Scientist: The starting design is a helical minibinder of 86 residues, and its target is a DUF6934 family protein from Dyadobacter sp.

Target sequence: MSVKKYDTDQVNPDQYKGADFYDHYNIFASDKFISTGKSGIFELHIVIFQKKGSRRRNLYELGFGKWNPDTKEIDDLFETKNGDVGEILATVAVKALEFLQNHPSAAIYAVGSTETRTRLYQRQIAKNLDIIPGSLRIQGVSVKNNLGWSDFEKGINYDEFLLTAK

Starting design: LKHRFEYKLKLLKELLPNIKKLIKIVKFGDKKERRKAYNQLKNLIDSLDDSVFILFGDDDDIEKFLRNLKRFVKDLKRDFFGDDDD

Predicted structure:
């Protein structure tokens, strides 16, 4: 079963010059898409990045949110309210998978900006677990359950996620 | 992107009491509880490497703290279970 997603366009990382995260991180992938719906039209950005000077060259972070061109920030608390959480997360997942296909030894770390957004991530992963490509490994951490990295299982509320190629 | 950092920091703060509780069980629990608690503790500490690195990068003081914590956990294993490699 196909999961609906948005089409993305690549963003030149130099667009982020002046942003706080640009000063501290190297950007390895940056993409944008437009969410359109009842609540409005919003430009969302997806970035895969790594802290400058990192000795752990295979560990990357993933973040996404609403682009604010005035402040040059990606707002990771923003909700479109266009009824498109599934499509947004599928779009993010596709970009993560593409990165891992081009960087087979990479690990992508992801965490929500709030507990609520983290539960949305967990629910979408659980809902689609059966159709996730066998080439993708998803692990989670559950602080509540005293679980470090372990393979994702339905019914466990994870707080942090790690994506790798199998 | 700044809110994910704040949330990661909150998660780390919530984890510290859990680590402290597990250490007490390793030291004072019964035989089954001690081994299970140690396995959970080691698994959590290994995951903490990634979280701490992502939050703070290559900060020397933070890396020293994490090394000391790992040594403490290794000493707990030796003191209560013997000198087996994992």
């Amino acid at each position: 079963m196909s999961v609906k997603k948005y089409d993305t366009d690549q963003v030149n990382p130099d667009q982020y010059k002046g942003a706080d995260f640009y000063d501290h991180y190297n950007i390895f992938a940056s993409d944008k898409f437009i969410s359109t719906g009842k609540s409005g039209i919003f430009e969302l950005h997806i970035v895969i990045f790594q802290k400058k000077g990192s000795r752990r060259r295979n560990l990357y972070e993933l973040g996404f949110g609403k682009w604010n061109p005035d402040t040059k920030e990606i707002d990771d608390l923003f909700e479109t309210k266009n009824g498109d959480v599934g499509e947004i997360l599928a779009t993010v997942a596709v970009k993560a998978l593409e990165f891992l296909q081009n960087h087979p030894s990479a690990a992508i770390y992801a965490v929500g900006s709030t507990e609520t957004r983290t539960r949305l991530y967990q629910r979408q992963i659980a809902k689609n677990l059966d159709i996730i490509p066998g080439s993708l490994r998803i692990q989670g951490v559950s602080v509540k359950n005293n679980l470090g990295w372990s393979d994702f299982e339905k019914g466990i509320n994870y707080d942090e996620f790690l994506l790798t190629a199998k | 992107l700044k809110h994910r950092f704040e949330y990661k920091l909150k998660l780390l703060k919530e984890l510290l009491p859990n680590i402290k509780k597990l250490i007490k069980i390793v030291k004072f629990g019964d035989k089954k509880e001690r081994r299970k608690a140690y396995n959970q503790l080691k698994n959590l500490i290994d995951s903490l490497d990634d979280s701490v690195f992502i939050l703070f990068g290559d900060d020397d003081d933070i890396e020293k703290f994490l090394r000391n914590l790992k040594r403490f956990v290794k000493d707990l294993k030796r003191d209560f279970f013997g000198d087996d490699d994992d």

How does it sit?

Colleague: The structures are all models, and the effects on binding are estimates that no experiment has checked. At the binder's tip, Leu1 nestles among target Phe21, Phe49 and Ile74. Its first helix runs past target Val111 and Val143, with Arg4 and Lys8 both pairing with target Glu61. Its second helix covers the target's loop from Asn146 to Trp149 and reaches toward target Arg55 and Arg56.

Scientist: What does Lys8→Ile + Asp50→Glu do to the binder?

Colleague: It is predicted to stabilize the complex, and this variant becomes the running best. Ile8 gives up lysine's salt bridge but still rests on target Tyr109 and Val111, suitable neighbours for a hydrocarbon side chain. Glu50, one carbon longer than aspartate, keeps the salt bridge to target Arg56 and the hydrogen bond to Trp149, while adding packing against Tyr109 and Trp149. Either substitution could be responsible.

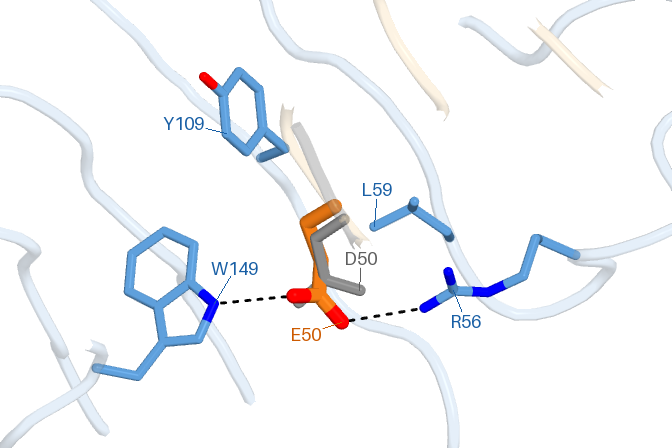
Asp50→Glu near target Arg56, Leu59, Tyr109 and Trp149, with the old side chain gray, the new one orange and target residues blue. Only one of the repeated predictions is pictured each time, with dashes for its possible hydrogen bonds; some don't hold up in repeat predictions, and the text doesn't count them.

Scientist: How about Arg4→Val + Leu11→Asn on top of that?

Colleague: That variant is far less likely to bind, by the model. Arg4 bridges to target Glu61, hydrogen-bonds to Tyr25 and lies against Phe49. Short, uncharged valine does none of this, touching target Val111 and Ser113 instead. Asn11 trades leucine's packing on target Asp159 and Glu160 for a hydrogen bond to Glu160. I suspect the lost arginine, but the two effects aren't separated.

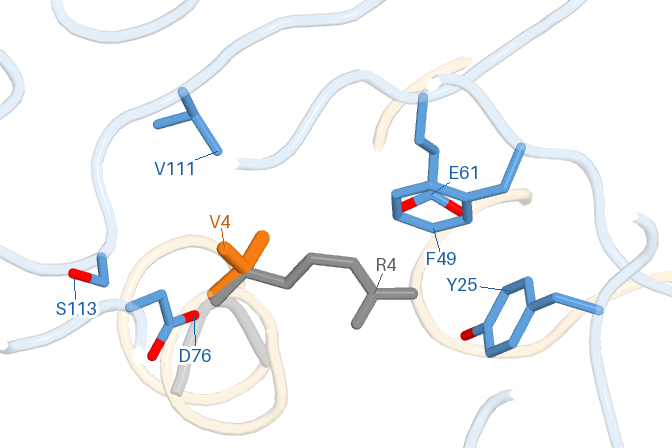
Arg4→Val with target Tyr25, Phe49, Glu61, Val111 and Ser113.

Scientist: And His3→Ile + Glu14→Met?

Colleague: The pair is predicted to destabilize the complex severely, leaving no reliable placement for the binder. In the running best, His3 hydrogen-bonds to target Asp76 and leans on Leu77, while Glu14 only grazes target Val143. Isoleucine's side chain cannot make that hydrogen bond, which is a plausible cause, though methionine may contribute.

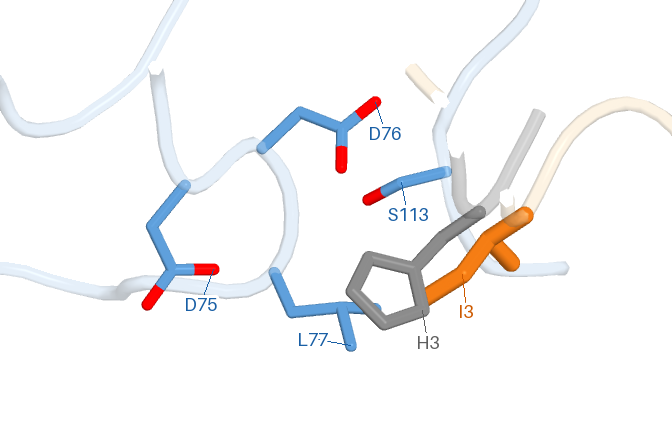
His3→Ile beside target Asp75, Asp76, Leu77 and Ser113.

Scientist: What happens with Ser47→Ala alone?

Colleague: By the model, binding becomes much less likely. Alanine still sits against target Gly148 and Trp149, but lacks the hydroxyl that bonds to the Trp149 backbone. Binder Glu50 also loses its salt bridge to target Arg56, although binder Ser51 gains a hydrogen bond to target Glu160. The cost may come from this wider rearrangement.

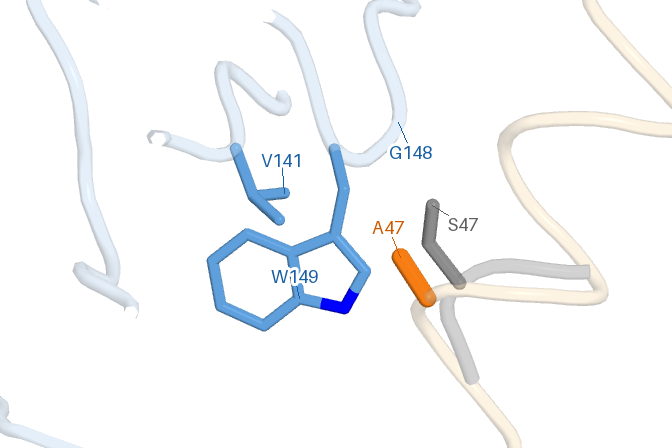
Ser47→Ala near target Val141, Gly148 and Trp149.

Scientist: Suppose we go back with Glu50→Asp, keeping Ile8?

Colleague: The reversal is predicted to destabilize the complex, so glutamate stays. Aspartate retains the links to target Arg56 and Trp149 but loses the packing on Leu59, Tyr109 and Trp149. Since the charge is unchanged, glutamate's extra reach and surface probably make the difference.

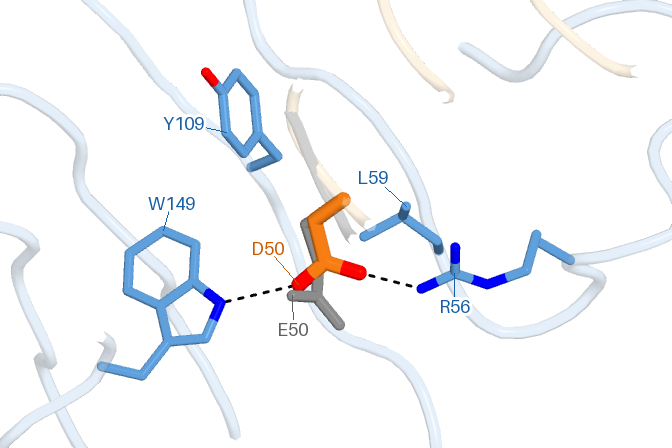
Glu50→Asp among target Arg56, Leu59, Tyr109 and Trp149.

Scientist: Where does Arg4→Ser + Leu44→Gln leave us?

Colleague: With a design far less likely to bind, by the model, and no dependable pose. Serine lacks the length and charge for arginine's bridge to target Glu61. Glutamine puts a polar amide where leucine packs against target Asn146 and Leu147. Both helices are affected, so I can't blame just one.

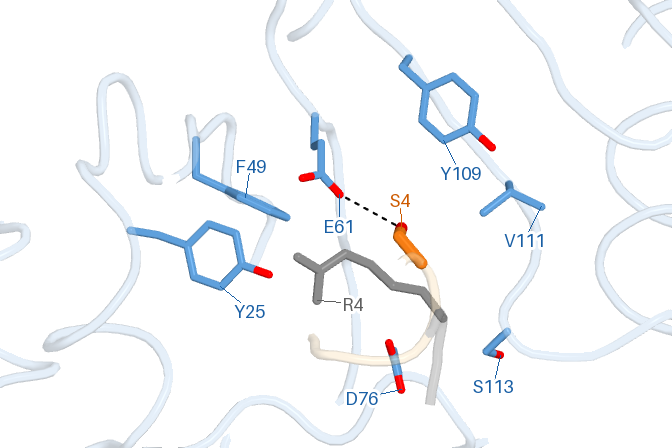
Arg4→Ser with target Tyr25, Phe49, Glu61 and Asp76.

Scientist: What about Asn43→Gly + Ser47→Val?

Colleague: The predicted stability is about the same, and the running best stands. Gly43 loses asparagine's hydrogen bond to the target Gly148 backbone. Val47 loses serine's bond to target Trp149 and packs on Val141 instead. So that hydroxyl is dispensable in this pairing. Valine may compensate with a hydrophobic contact that alanine doesn't make, or glycine may offset a loss.

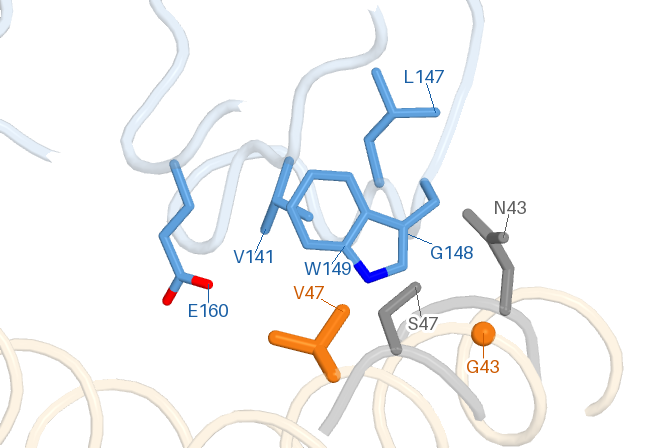
Ser47→Val and Asn43→Gly near target Val141, Leu147, Gly148 and Trp149.

Scientist: How does Leu1→Ile + Leu44→Asn fare?

Colleague: It is predicted to destabilize the complex greatly, and the model finds no convincing arrangement. Leu1 fits among target Phe21, Val47, Phe49, Gly63 and Ile74, and its backbone bonds to Ile74. Isoleucine branches closer to the backbone and might fit poorly. But asparagine also replaces the leucine covering target Leu147, which could be enough by itself.

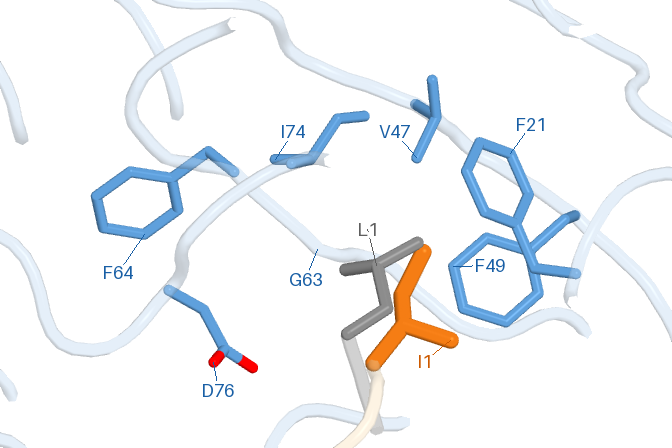
Leu1→Ile among target Phe21, Val47, Phe49, Gly63 and Ile74.

Scientist: And Lys2→Glu + Leu44→Lys?

Colleague: The model makes this variant much less likely to bind, with no trustworthy pose. Lys2 only brushes target Glu73 and Asp76, but glutamate could be repelled by those acids. Lysine at 44 brings a charge to a hydrophobic contact. All three variants with a polar residue at 44 lose their pose, which implicates Leu44, although each carries a second substitution.

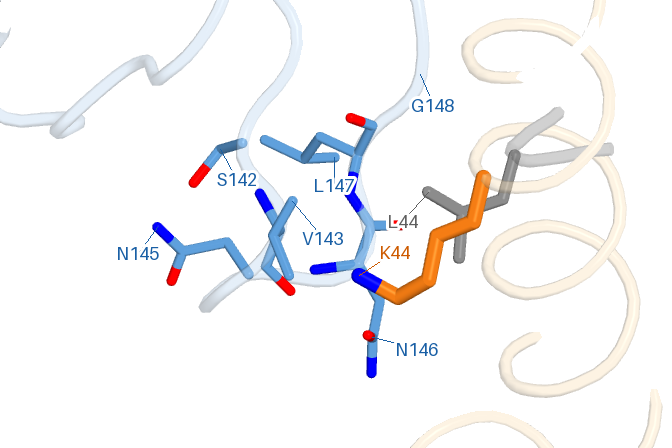
Leu44→Lys, with the variant laid onto the earlier design's pose, near target Val143, Asn146 and Leu147.

Scientist: What comes of Glu14→Arg + Ile54→Val?

Colleague: This variant is more likely to bind, by the model, and takes over as the running best. Where Glu14 scarcely meets the target, arginine forms a salt bridge with target Glu115. The smaller Val54 preserves isoleucine's packing on target Glu61 and Tyr109, and its backbone gains a hydrogen bond to Lys51. A positive charge near target acids makes chemical sense, but neither substitution is isolated.

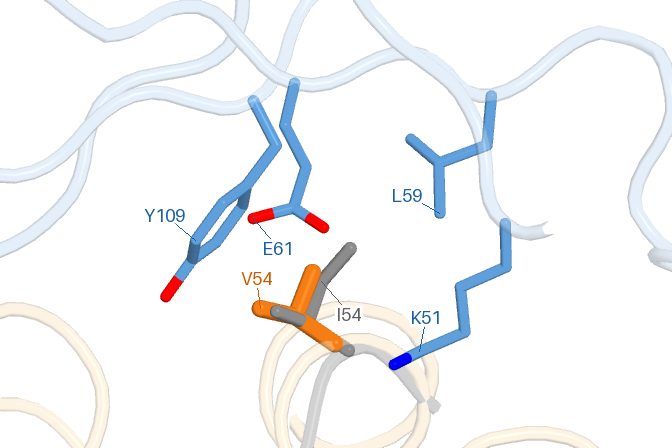
Ile54→Val with target Lys51, Leu59, Glu61 and Tyr109.

Scientist: Now Asn43→Gly by itself?

Colleague: It is predicted to stabilize the complex and joins the running best. Asn43 hydrogen-bonds to the backbone of target Gly148 and Trp149, whereas glycine hardly reaches them. Elsewhere, binder Arg14 gains a salt bridge to target Asp159. Removing the side chain may let the binder settle differently, but the local contacts don't explain the gain.

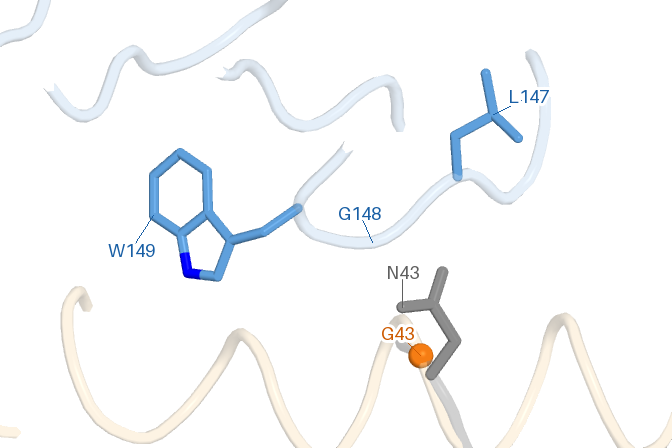
Asn43→Gly beside target Leu147, Gly148 and Trp149.

Scientist: Does Glu6→Lys make a difference?

Colleague: The variant is about as likely to bind, by the model, so it isn't carried forward. Neither side chain keeps up any contact with the target, which probably explains why reversing the charge matters so little.

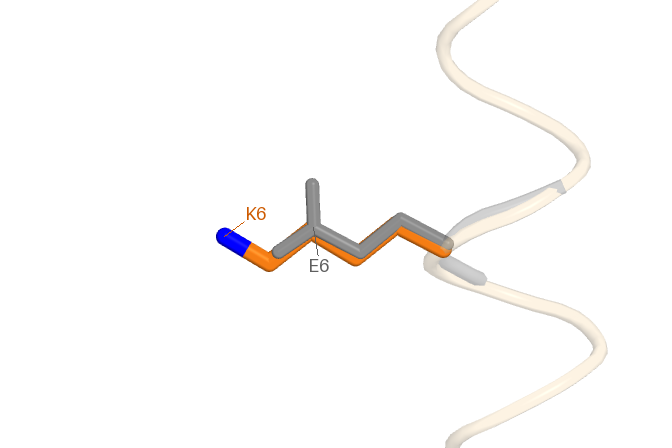
Glu6→Lys, with no target residue close enough to be drawn.

Scientist: What about Phe5→Glu + Phe56→Tyr?

Colleague: Predicted stability is essentially unchanged, and we keep the running best. Phe5 only skims target Tyr25, while glutamate hydrogen-bonds to it and pairs with target Lys51. Binder position 56 goes from no lasting contact to brushing Lys51. The new polar bonds may merely repay the cost of shedding water.

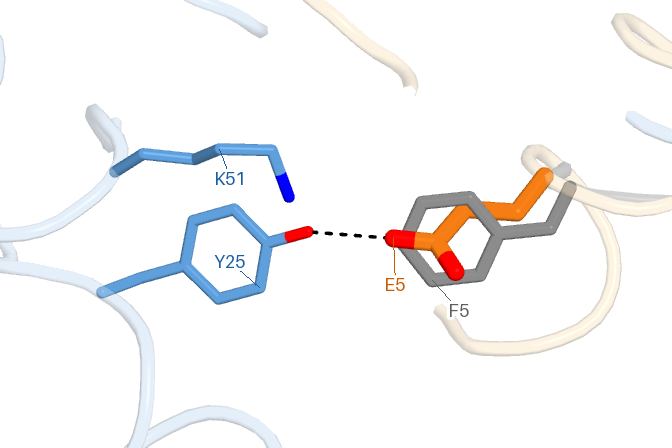
Phe5→Glu near target Tyr25 and Lys51.

Scientist: And Leu11→Thr?

Colleague: By the model, the likelihood of binding hardly moves, so leucine remains. It packs on target Val143, Asp159 and Glu160, which the shorter threonine only just reaches. That packing therefore seems dispensable, strengthening the suspicion that Arg4→Val drives the earlier loss alongside Leu11→Asn.

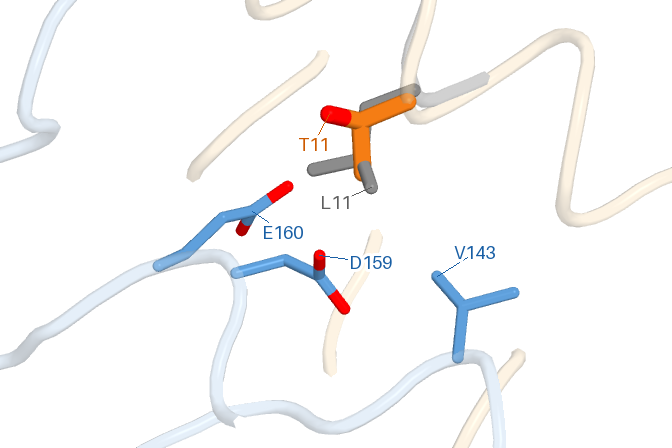
Leu11→Thr with target Val143, Asp159 and Glu160.

Scientist: What does Ile8→Trp + Leu11→His do?

Colleague: It is predicted to destabilize the complex substantially. Despite its size, Trp8 makes only glancing contact with target Tyr109 and Glu160, losing isoleucine's hold on Val111. His11 hydrogen-bonds to target Asp159 but leaves Val143 and Glu160. Binder Tyr7 also loses its contacts with Val111 and the Asp159 backbone. The two rings may be too bulky for this helix face, though their effects can't be separated.

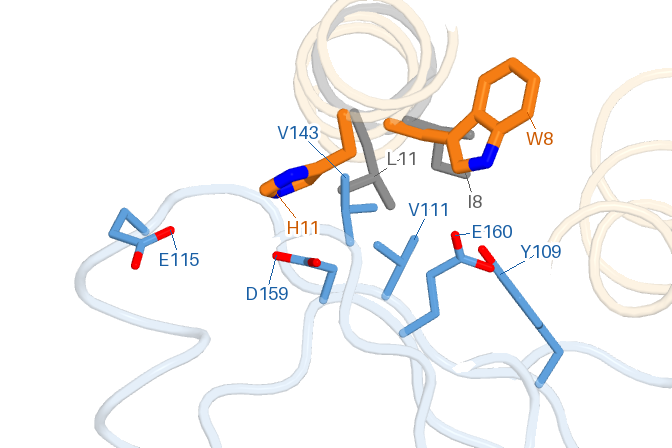
Leu11→His and Ile8→Trp near target Tyr109, Val111, Val143, Asp159 and Glu160.

Scientist: Which design comes out best overall?

Colleague: The one carrying Lys8→Ile + Glu14→Arg + Asn43→Gly + Asp50→Glu + Ile54→Val. By the model, it is far more likely to bind than the start, and its interface is predicted with confidence.

Final design: LKHRFEYILKLLKRLLPNIKKLIKIVKFGDKKERRKAYNQLKGLIDSLDESVFVLFGDDDDIEKFLRNLKRFVKDLKRDFFGDDDD

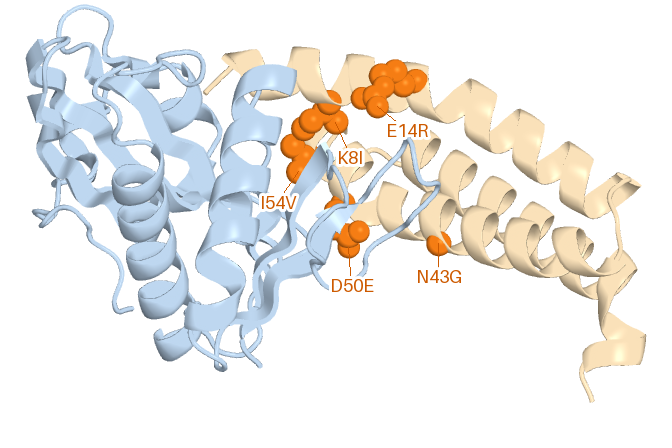
The whole final complex, with the target pale blue, the binder pale orange and side chains that differ from the start as orange spheres.

Scientist: So what does this target want from a binder?

Colleague: At the tip and along the first helix, the predictions favor Leu1 in the hydrophobic pocket around target Phe21 and Phe49, His3 bonding to target Asp76, and a long, positive Arg4 reaching target Glu61. They also favor Tyr7 and a compact hydrophobic residue at 8 against target Val111, with Arg14 near target Asp159.

On the second helix, they favor glycine at 43, leucine at 44 against target Leu147, serine at 47 and valine at 54. Glutamate at 50 supplies both charge for target Arg56 and packing against Trp149. Beyond that helix, binder Asp58, Asp60 and Glu63 pair with target Arg55.

The clearest things to avoid are alanine at 47 and aspartate at 50. Evidence from paired substitutions also argues against short residues at 4, polar ones at 44 and bulky rings at 8 and 11 together. Binder positions 5, 6 and 56 appear tolerant of the changes tried, as does 11 with threonine.